# A nanobody against PqqD, one side chain at a time

The target is coenzyme PQQ synthesis protein D (PqqD) from Microbacterium, a small protein involved in making the cofactor pyrroloquinoline quinone. Its site combines an exposed strand, nearby loops and a helical surface bearing both nonpolar and acidic side chains.

Target sequence: MGHSETQQWRIADAVAWTSNSDGIVALDLESETAHPTALLGTAAFIWDELDANGPIDTEHLLRNIAMAFEVGVDEIRADVIDLLATLRDGGLATTQVSTTVG

The binder is a nanobody of 123 residues that meets this site mainly through its CDR3 loop, with help from the framework.

Starting sequence: QVQLQESGGGLVQAGGSLRLSCAASGQTSSTNAMGWFRQAPGKEREFVALIDLSGGSTYYADSVQGRFTISRDNAETTVYLQMNSLKPEDTAVYYCAAARMSLGFRALVALYWGQGTQVTVSS

Folding the sequences together gives this model.
């Protein structure tokens, strides 16, 4: 039996956020010094994906974004991964490991 | 870690001009753009203008297009917002932001903020 481990993304537990006409404003409620983070354009779409479909593995998220914007996954991979890391470093998104046993 | 210091806010008559400055210091490895947002009393913080620090491309909210100009100095450590033909509805606290821009302007994450500078436009 082989094992497969995938990294899954989700919105962090203590995050509050709202939508407006420009996008998403999100705040880590457990940070004493955090300022709100503004997510505009495709960043707001990625947030909506994490809200609706998280925990979601990176490849599945990439396919959803690529489909929605009618682009190739390879065209956006680096940018999306960098954006997710930015959200994680800001305490807004987090990762977990999913293990699949056959 | 980026630290942002705004200056240049104040009181100005409608039709007048004002120039905001934002000096950035510290490491900028996580950000590739700088710009301005604003927040009027009782309203949400909204995008005003952005400059891509690598390519120099500029982006503006529709409400300020043609009236405001964002620019940067030669060392790319200070950005400016030249605000012309000011209207009472431009009254707000203006925040400098350092941001990560991905997929062109299609994805923007504003990560770091200055303390804000008040702009008041009297009629």
């Amino acid at each position: 039996m082989g094992h497969s481990e995938t990294q899954q993304w989700r919105i962090a537990d203590a995050v509050a956020w709202t939508s407006n006409s420009d996008g998403i404003v999100a705040l880590d409620l457990e940070s004493e010094t955090a300022h709100p983070t503004a997510l505009l354009g495709t960043a707001a779409f990625i947030w909506d994906e994490l809200d609706a479909n998280g925990p979601i593995d990176t490849e599945h998220l990439l396919r959803n974004i690529a489909m929605a914007f009618e682009v190739g996954v390879d065209e956006i991979r680096a940018d999306v991964i960098d954006l997710l890391a930015t959200l994680r470093d800001g305490g807004l998104a987090t990762t977990q490991v999913s293990t699949t046993v056959g | 870690q980026v630290q942002l210091q705004e200056s240049g806010g104040g009181l100005v008559q409608a039709g007048g001009s004002l120039r905001l400055s934002c000096a950035a210091s510290g490491q900028t490895s996580s950000t590739n753009a700088m710009g301005w947002f604003r927040q009027a009393p009782g309203k949400e913080r909204e995008f005003v203008a952005l400059i891509d620090l690598s390519g120099g491309s500029t982006y503006y909210a529709d409400s300020v297009q043609g009236r405001f100009t964002i620019s940067r100095d030669n060392a790319e450590t200070t950005v400016y917002l030249q605000m012309n033909s000011l209207k009472p509805e431009d009254t707000a606290v203006y925040y400098c932001a350092a941001a990560r821009m991905s997929l062109g302007f299609r994805a923007l994450v504003a990560l770091y903020w200055g303390q804000g500078t008040q702009v008041t436009v009297s009629s």

Numbering runs sequentially along each chain and follows no antibody scheme. Every complex here is a computed model, so every binding outcome is a prediction, not a measurement. Each variant makes one edit to the binder and is compared with the working design, the best so far.

## CDR3 across the helices and strand

Problem: The binder's Arg100 forms a salt bridge with the target's Asp82. What does Arg100→Asp do?

Solution: The variant is predicted to bind far more weakly, and the model finds no reliable placement for it. Replacing an attraction with two facing negative charges is the likely cause.

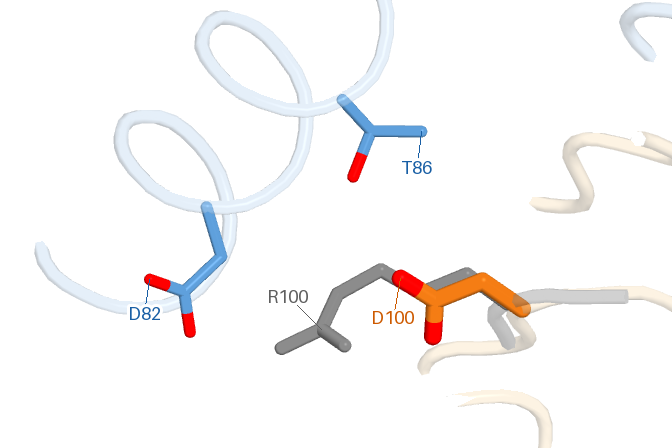
Arg100→Asp near the target's Asp82 and Thr86, with the old side chain gray, the new one orange and target residues blue. In every panel, a dashed line is a polar contact in that particular model; some don't hold up in repeat predictions, and the text doesn't count them.

Problem: Leu103 rests against the target's Thr42, Ile76 and Asp79. How does Leu103→Ile fare?

Solution: Predicted binding is about unchanged, and leucine stays. Ile103 makes no lasting target contact, but the binder's Phe105 now reaches the target's Ile76, and its Ser102 hydrogen-bonds to Asp79. Such shifts may offset the loss.

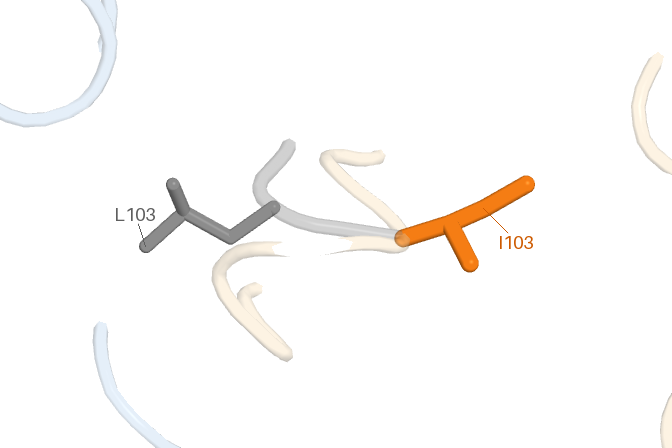
Leu103→Ile, with the old binder laid onto the new pose and no target residue near enough to draw.

Problem: Leu108 pairs its backbone with the target's Leu40 and also lies against that residue. What follows from Leu108→Glu?

Solution: The variant is expected to bind much more weakly, with no trustworthy pose. Glutamate could in principle make the same backbone bond, so the trouble is probably a charge beside a nonpolar leucine.

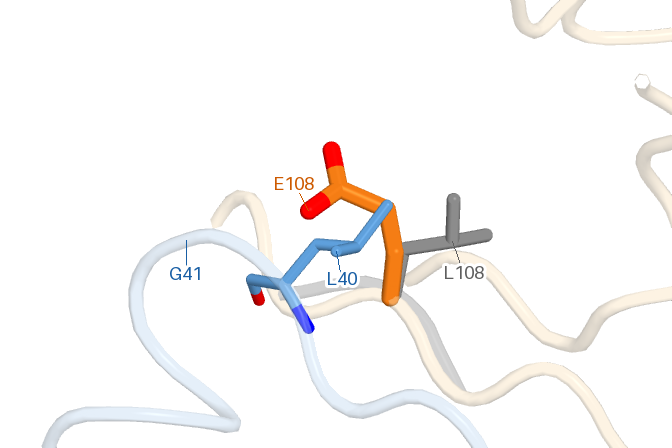
Leu108→Glu beside the target's Leu40 and Gly41.

Problem: Ala107 touches the target's Thr42 and Ala43. What is the effect of Ala107→Val?

Solution: Binding is predicted to be weaker. Val107 keeps both contacts and reaches the target's Leu83, but the binder's Val109 loses its own contact there. Valine, branching close to the backbone, may displace a neighbor while adding little itself.

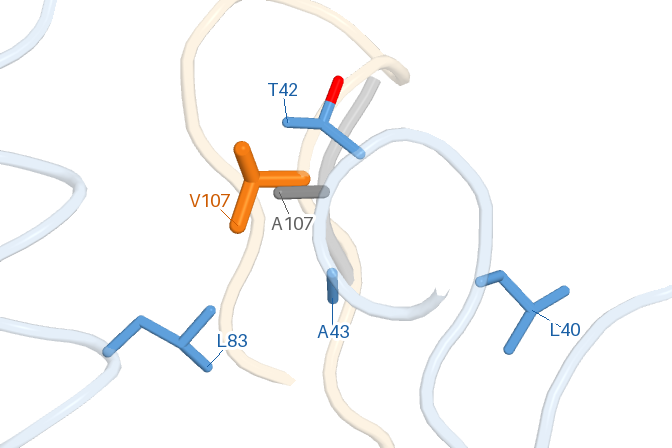
Ala107→Val among the target's Leu40, Thr42, Ala43 and Leu83.

Problem: Back at Leu108, the partner of the target's Leu40, what happens with Leu108→Asn?

Solution: This variant is also predicted to bind far more weakly, and its position on the target is uncertain. Asparagine is neutral, so charge cannot be the whole story. Leu40 seems to need some nonpolar surface opposite it.

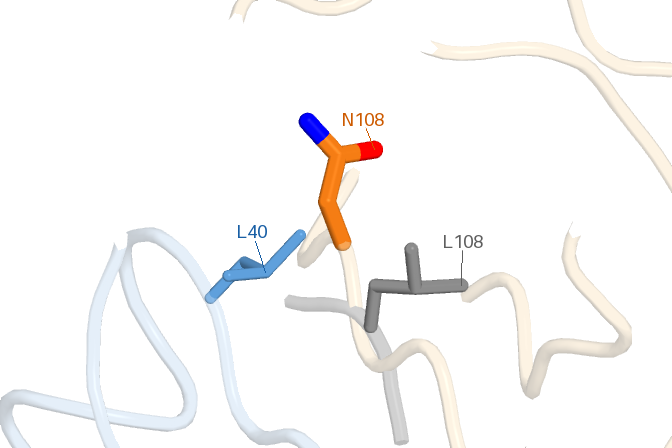
Leu108→Asn next to the target's Leu40.

Problem: Arg100 pairs with the target's Asp82. How does the neutral edit Arg100→Asn compare?

Solution: The model has it binding more weakly. Asn100 hydrogen-bonds to the target's Thr86, and the binder's Phe105 picks up Ile65 and Ile76, but the salt bridge is gone. With the aspartate variant, this suggests an order opposite Asp82: positive first, then neutral, then negative.

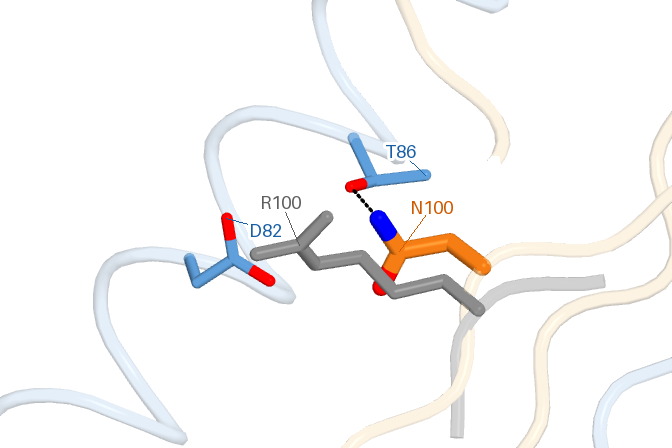
Arg100→Asn with the target's Asp82 and Thr86.

Problem: Val109 nestles against the target's Leu39 and Leu83. What comes of Val109→Thr?

Solution: The variant is predicted to bind more weakly. Thr109 holds Leu39 but lets go of Leu83. The shape is nearly the same, so the likely cost is a hydroxyl where a methyl sat among leucines.

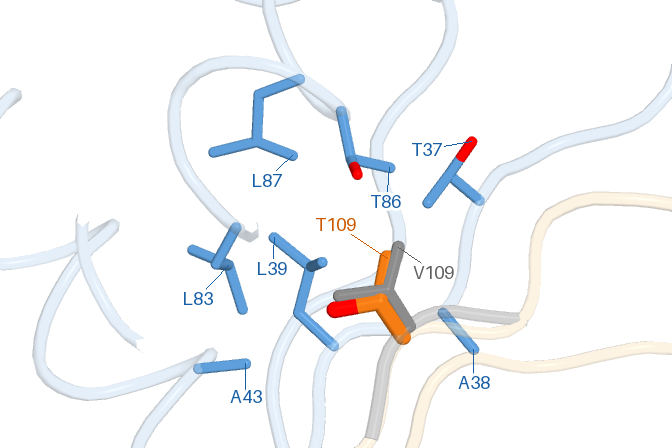
Val109→Thr with target residues including Leu39, Leu83 and Thr86.

Problem: Leu103 lies on the target's Thr42, Ile76 and Asp79. What does Leu103→Gly do?

Solution: Weaker binding is predicted. Gly103 has no stable target contact, but neither did the tolerated isoleucine. The difference may be that no new contacts compensate here, or that glycine loosens the loop.

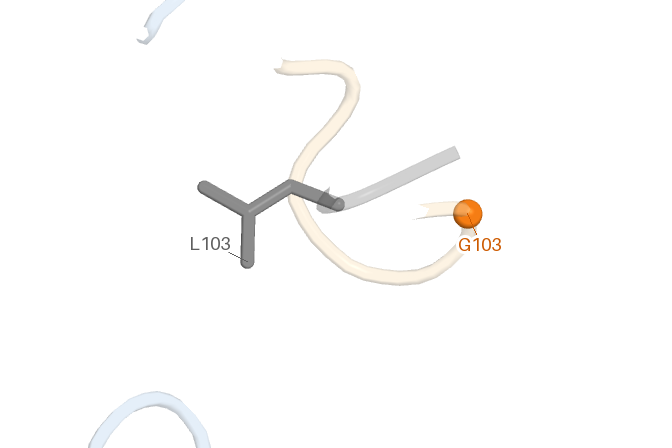
Leu103→Gly, with the old binder overlaid on the new pose and no target residue within drawing range.

## The segment that pairs with the target's backbone

Problem: Leu108 meets the target's Leu40 through both packing and a backbone hydrogen bond. What about Leu108→Thr?

Solution: The variant is predicted to bind more tightly and becomes the working design. Thr108 keeps both interactions. Elsewhere, the binder's Phe47 and Phe105 gain the target's Asp22 and Ile76, respectively, while Ser102 stops leaning on Asp79. Unlike glutamate or asparagine, threonine offers a methyl group, and its branching favors an extended backbone. Both plausibly suit strand pairing.

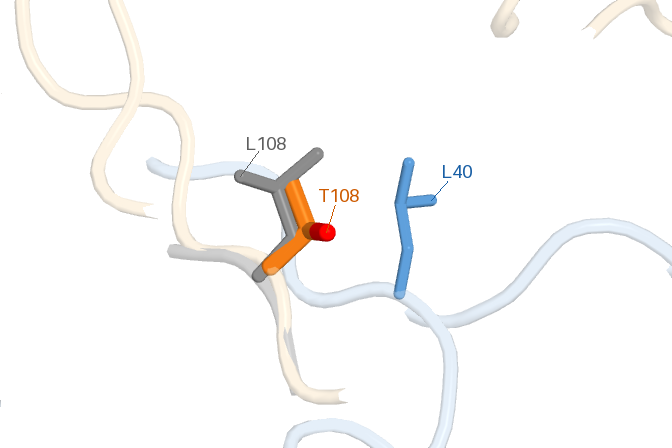
Leu108→Thr against the target's Leu40.

Problem: Arg106 hydrogen-bonds to the target's Thr42 through its backbone. How does Arg106→Asn turn out?

Solution: Tighter binding is predicted, and the edit joins the working design. Asn106 makes the same bonds, so the contacts do not explain the gain. The long, charged side chain appears dispensable.

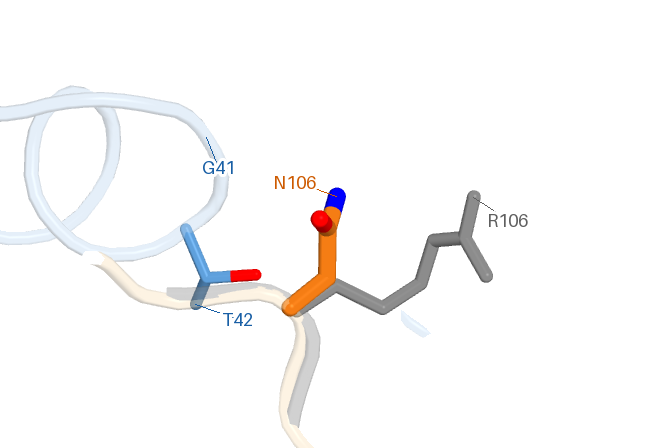
Arg106→Asn beside the target's Gly41 and Thr42.

Problem: Val109 now touches the target's Leu39, Leu83 and Thr86. What results from Val109→Pro?

Solution: The variant is expected to bind far more weakly, and no dependable complex emerges. Proline lacks a backbone NH and bends the chain, which probably disrupts the strand pairing on either side as well as valine's packing.

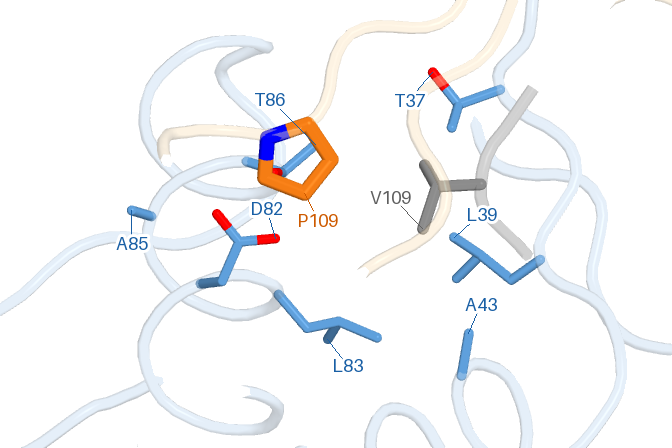
Val109→Pro, with the variant laid onto the earlier pose near the target's Leu39, Leu83 and Thr86.

## The helical patch and the flanks of the site

Problem: Phe105 sits among the target's Thr42, Ile46, Ile65, Ile76, Asp79 and Val80, and its backbone hydrogen-bonds to Thr42. What does Phe105→Tyr change?

Solution: The variant is predicted to bind much more weakly. Tyr105 keeps Thr42 and Ile76 and touches Glu75, but loses the others, and the binder's Ser102 loses its hydrogen bond to Asp79. The largely nonpolar pocket probably has neither room nor a partner for the hydroxyl.

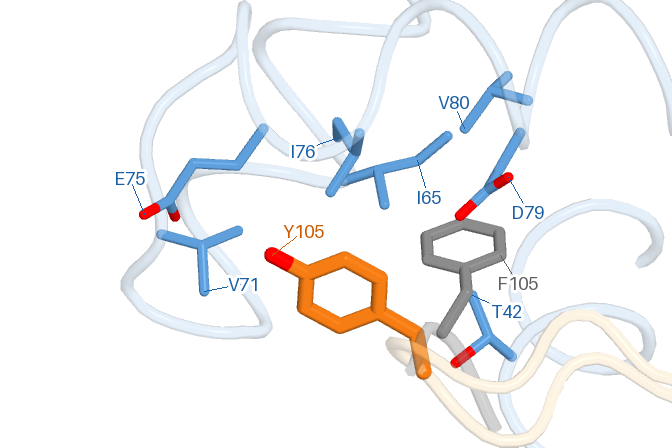
Phe105→Tyr with target residues including Thr42, Ile65, Glu75, Ile76 and Val80.

Problem: Leu111 rests on the target's Thr86. How does Leu111→Ile compare?

Solution: The prediction is essentially level, so leucine remains. Ile111 touches the same threonine, suggesting that this contact is indifferent to where the side chain branches.

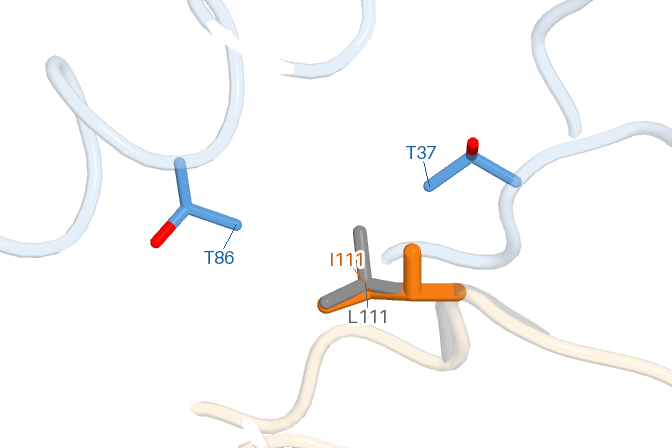
Leu111→Ile near the target's Thr37 and Thr86.

Problem: Ala110 shares a backbone hydrogen bond with the target's Ala38. What follows from Ala110→Arg?

Solution: Binding is predicted to be far weaker, with no convincing pose. A residue paired through its backbone can still have a constrained side chain, and arginine's bulk or charge may keep the strands apart.

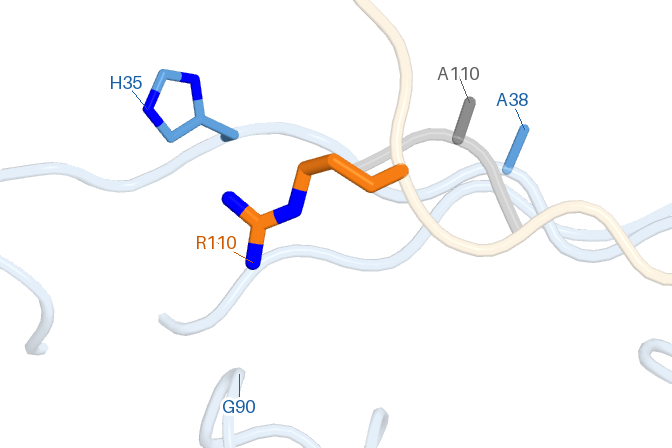
Ala110→Arg with the target's His35, Ala38 and Gly90.

Problem: Leu50, in the binder's CDR2, has no persistent contact with the target. What does Leu50→Gln do?

Solution: The variant is modelled to bind far more weakly. Gln50 makes no persistent contact either, and the only loss is the packing of the binder's Arg100 on the target's Asp82. That hardly explains so large a drop. Perhaps leucine helps hold CDR3 in shape.

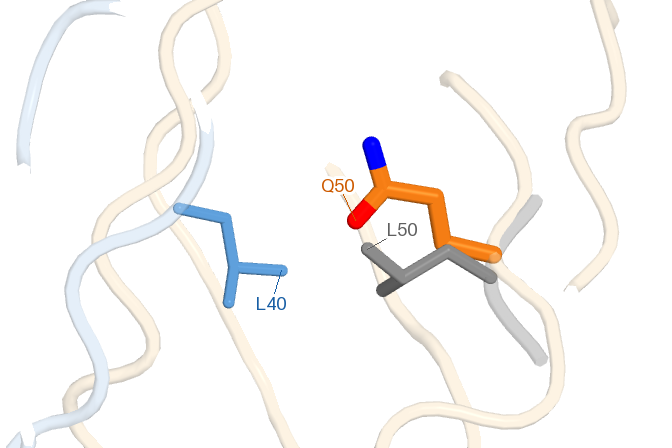
Leu50→Gln near the target's Leu40.

Problem: Val109 packs against the target's Leu39, Leu83 and Thr86. How does Val109→Ser fare?

Solution: It is predicted to bind much more weakly, and the model cannot place it with confidence. Threonine gave up one of valine's methyl groups and serine gives up both, so the steeper decline fits a need for nonpolar bulk.

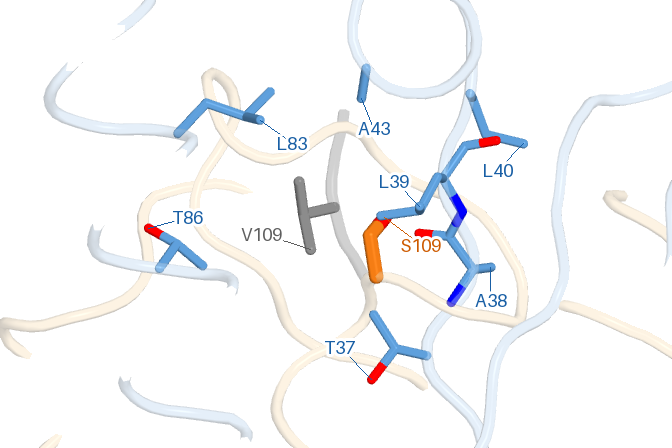
Val109→Ser, with the variant overlaid on the earlier pose by the target's Leu39, Ala43, Leu83 and Thr86.

## The surface around Thr42 and Asp79

Problem: Ala107 contacts the target's Thr42 and Ala43. What happens with Ala107→Trp?

Solution: The variant is predicted to bind more tightly and takes over as the working design. Trp107 keeps both contacts, extends to the target's Asp82 and Leu83, and hydrogen-bonds to the backbone of Asp79. The binder's Phe105 also gains Phe69.

There are costs: the binder's Asn106 loses one bond to Thr42, Thr108 stops packing on Leu40, and Val109 cedes Leu83, as it did with valine at 107. The indole ring, with its longer reach and hydrogen-bond donor, seems to repay that displacement where valine could not.

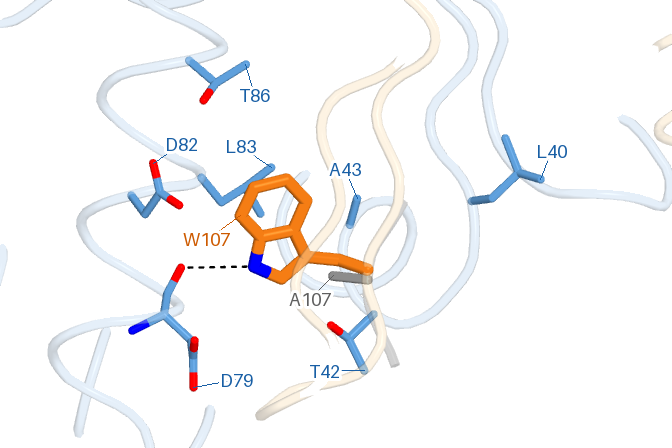
Ala107→Trp with target residues including Thr42, Ala43, Asp79, Asp82 and Leu83.

Problem: With Trp107 in place, Phe105 touches the target's Thr42, Ile46, Ile65, Phe69, Ile76, Asp79 and Val80. What does Phe105→Tyr do in this setting?

Solution: Again, far weaker binding is predicted. Tyr105 keeps no consistent target contact, and small gains by the binder's residues 106 to 108 do not make up for it. The same result in both backgrounds strengthens the inference that the pocket rejects the hydroxyl.

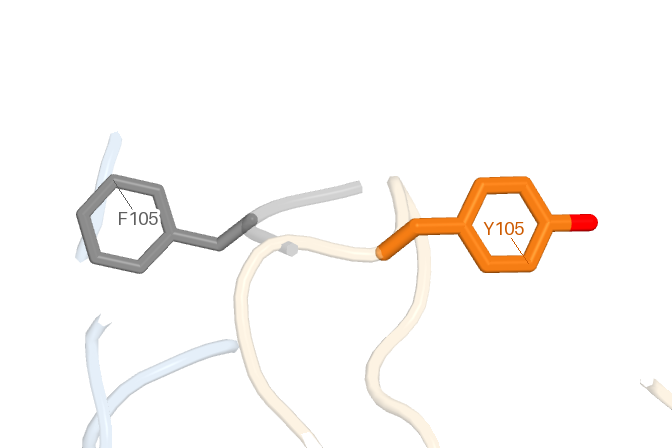
Phe105→Tyr, with the old binder superposed on the new pose and no target residue close enough to show.

Problem: Asn106 pairs its backbone with the target's Thr42. What is the effect of Asn106→Gln?

Solution: Predicted binding is much the same, and asparagine is kept. Gln106 preserves the pairing, while the backbone of the binder's Phe105 adds a bond to the target's Asp79. Either neutral amide seems to serve.

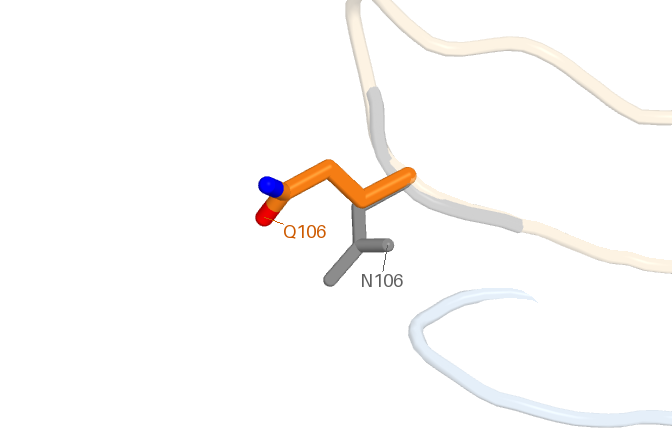
Asn106→Gln, with no target residue near enough to appear.

## The whole interface

The best design carries Arg106→Asn + Ala107→Trp + Leu108→Thr. It is predicted to bind far more tightly than the starting nanobody, and its modelled interface is a confident one.

Final sequence: QVQLQESGGGLVQAGGSLRLSCAASGQTSSTNAMGWFRQAPGKEREFVALIDLSGGSTYYADSVQGRFTISRDNAETTVYLQMNSLKPEDTAVYYCAAARMSLGFNWTVALYWGQGTQVTVSS

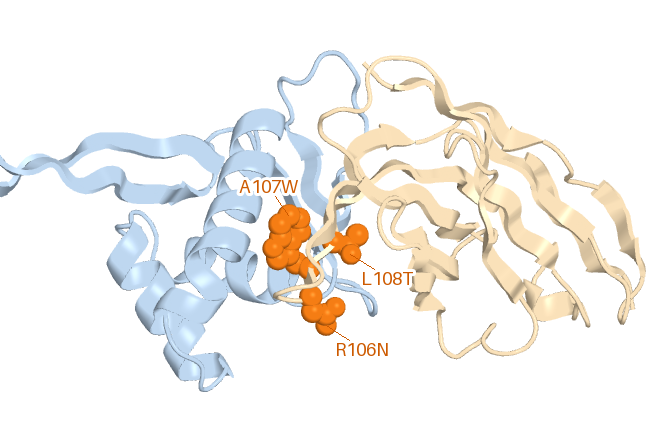
The final complex, with the target pale blue, the binder pale orange and the side chains that differ from the start as orange spheres.

## What PqqD asks of a binder

The predictions favor a CDR3 whose backbone pairs with the target's, with binder positions 106, 108 and 110 meeting Thr42, Leu40 and Ala38. Along this stretch they prefer a neutral amide at 106, threonine at 108, valine at 109 against the target's Leu39, and alanine over arginine at 110.

On the helices, they favor phenylalanine at 105 in the nonpolar pocket, tryptophan at 107 reaching from the target's Ala43 to Leu83, and arginine at 100 opposite Asp82. Leucine and isoleucine both serve at 103 and 111. The framework's Phe37, Phe47 and Trp113, never varied here, complete the cover of the target's strand.

The models argue against losing the positive charge at 100, against glycine at 103, tyrosine at 105 or valine at 107, against glutamate or asparagine at 108, and against proline or a hydroxyl at 109. They also favor keeping the binder's Leu50, even though it has no lasting contact with the target.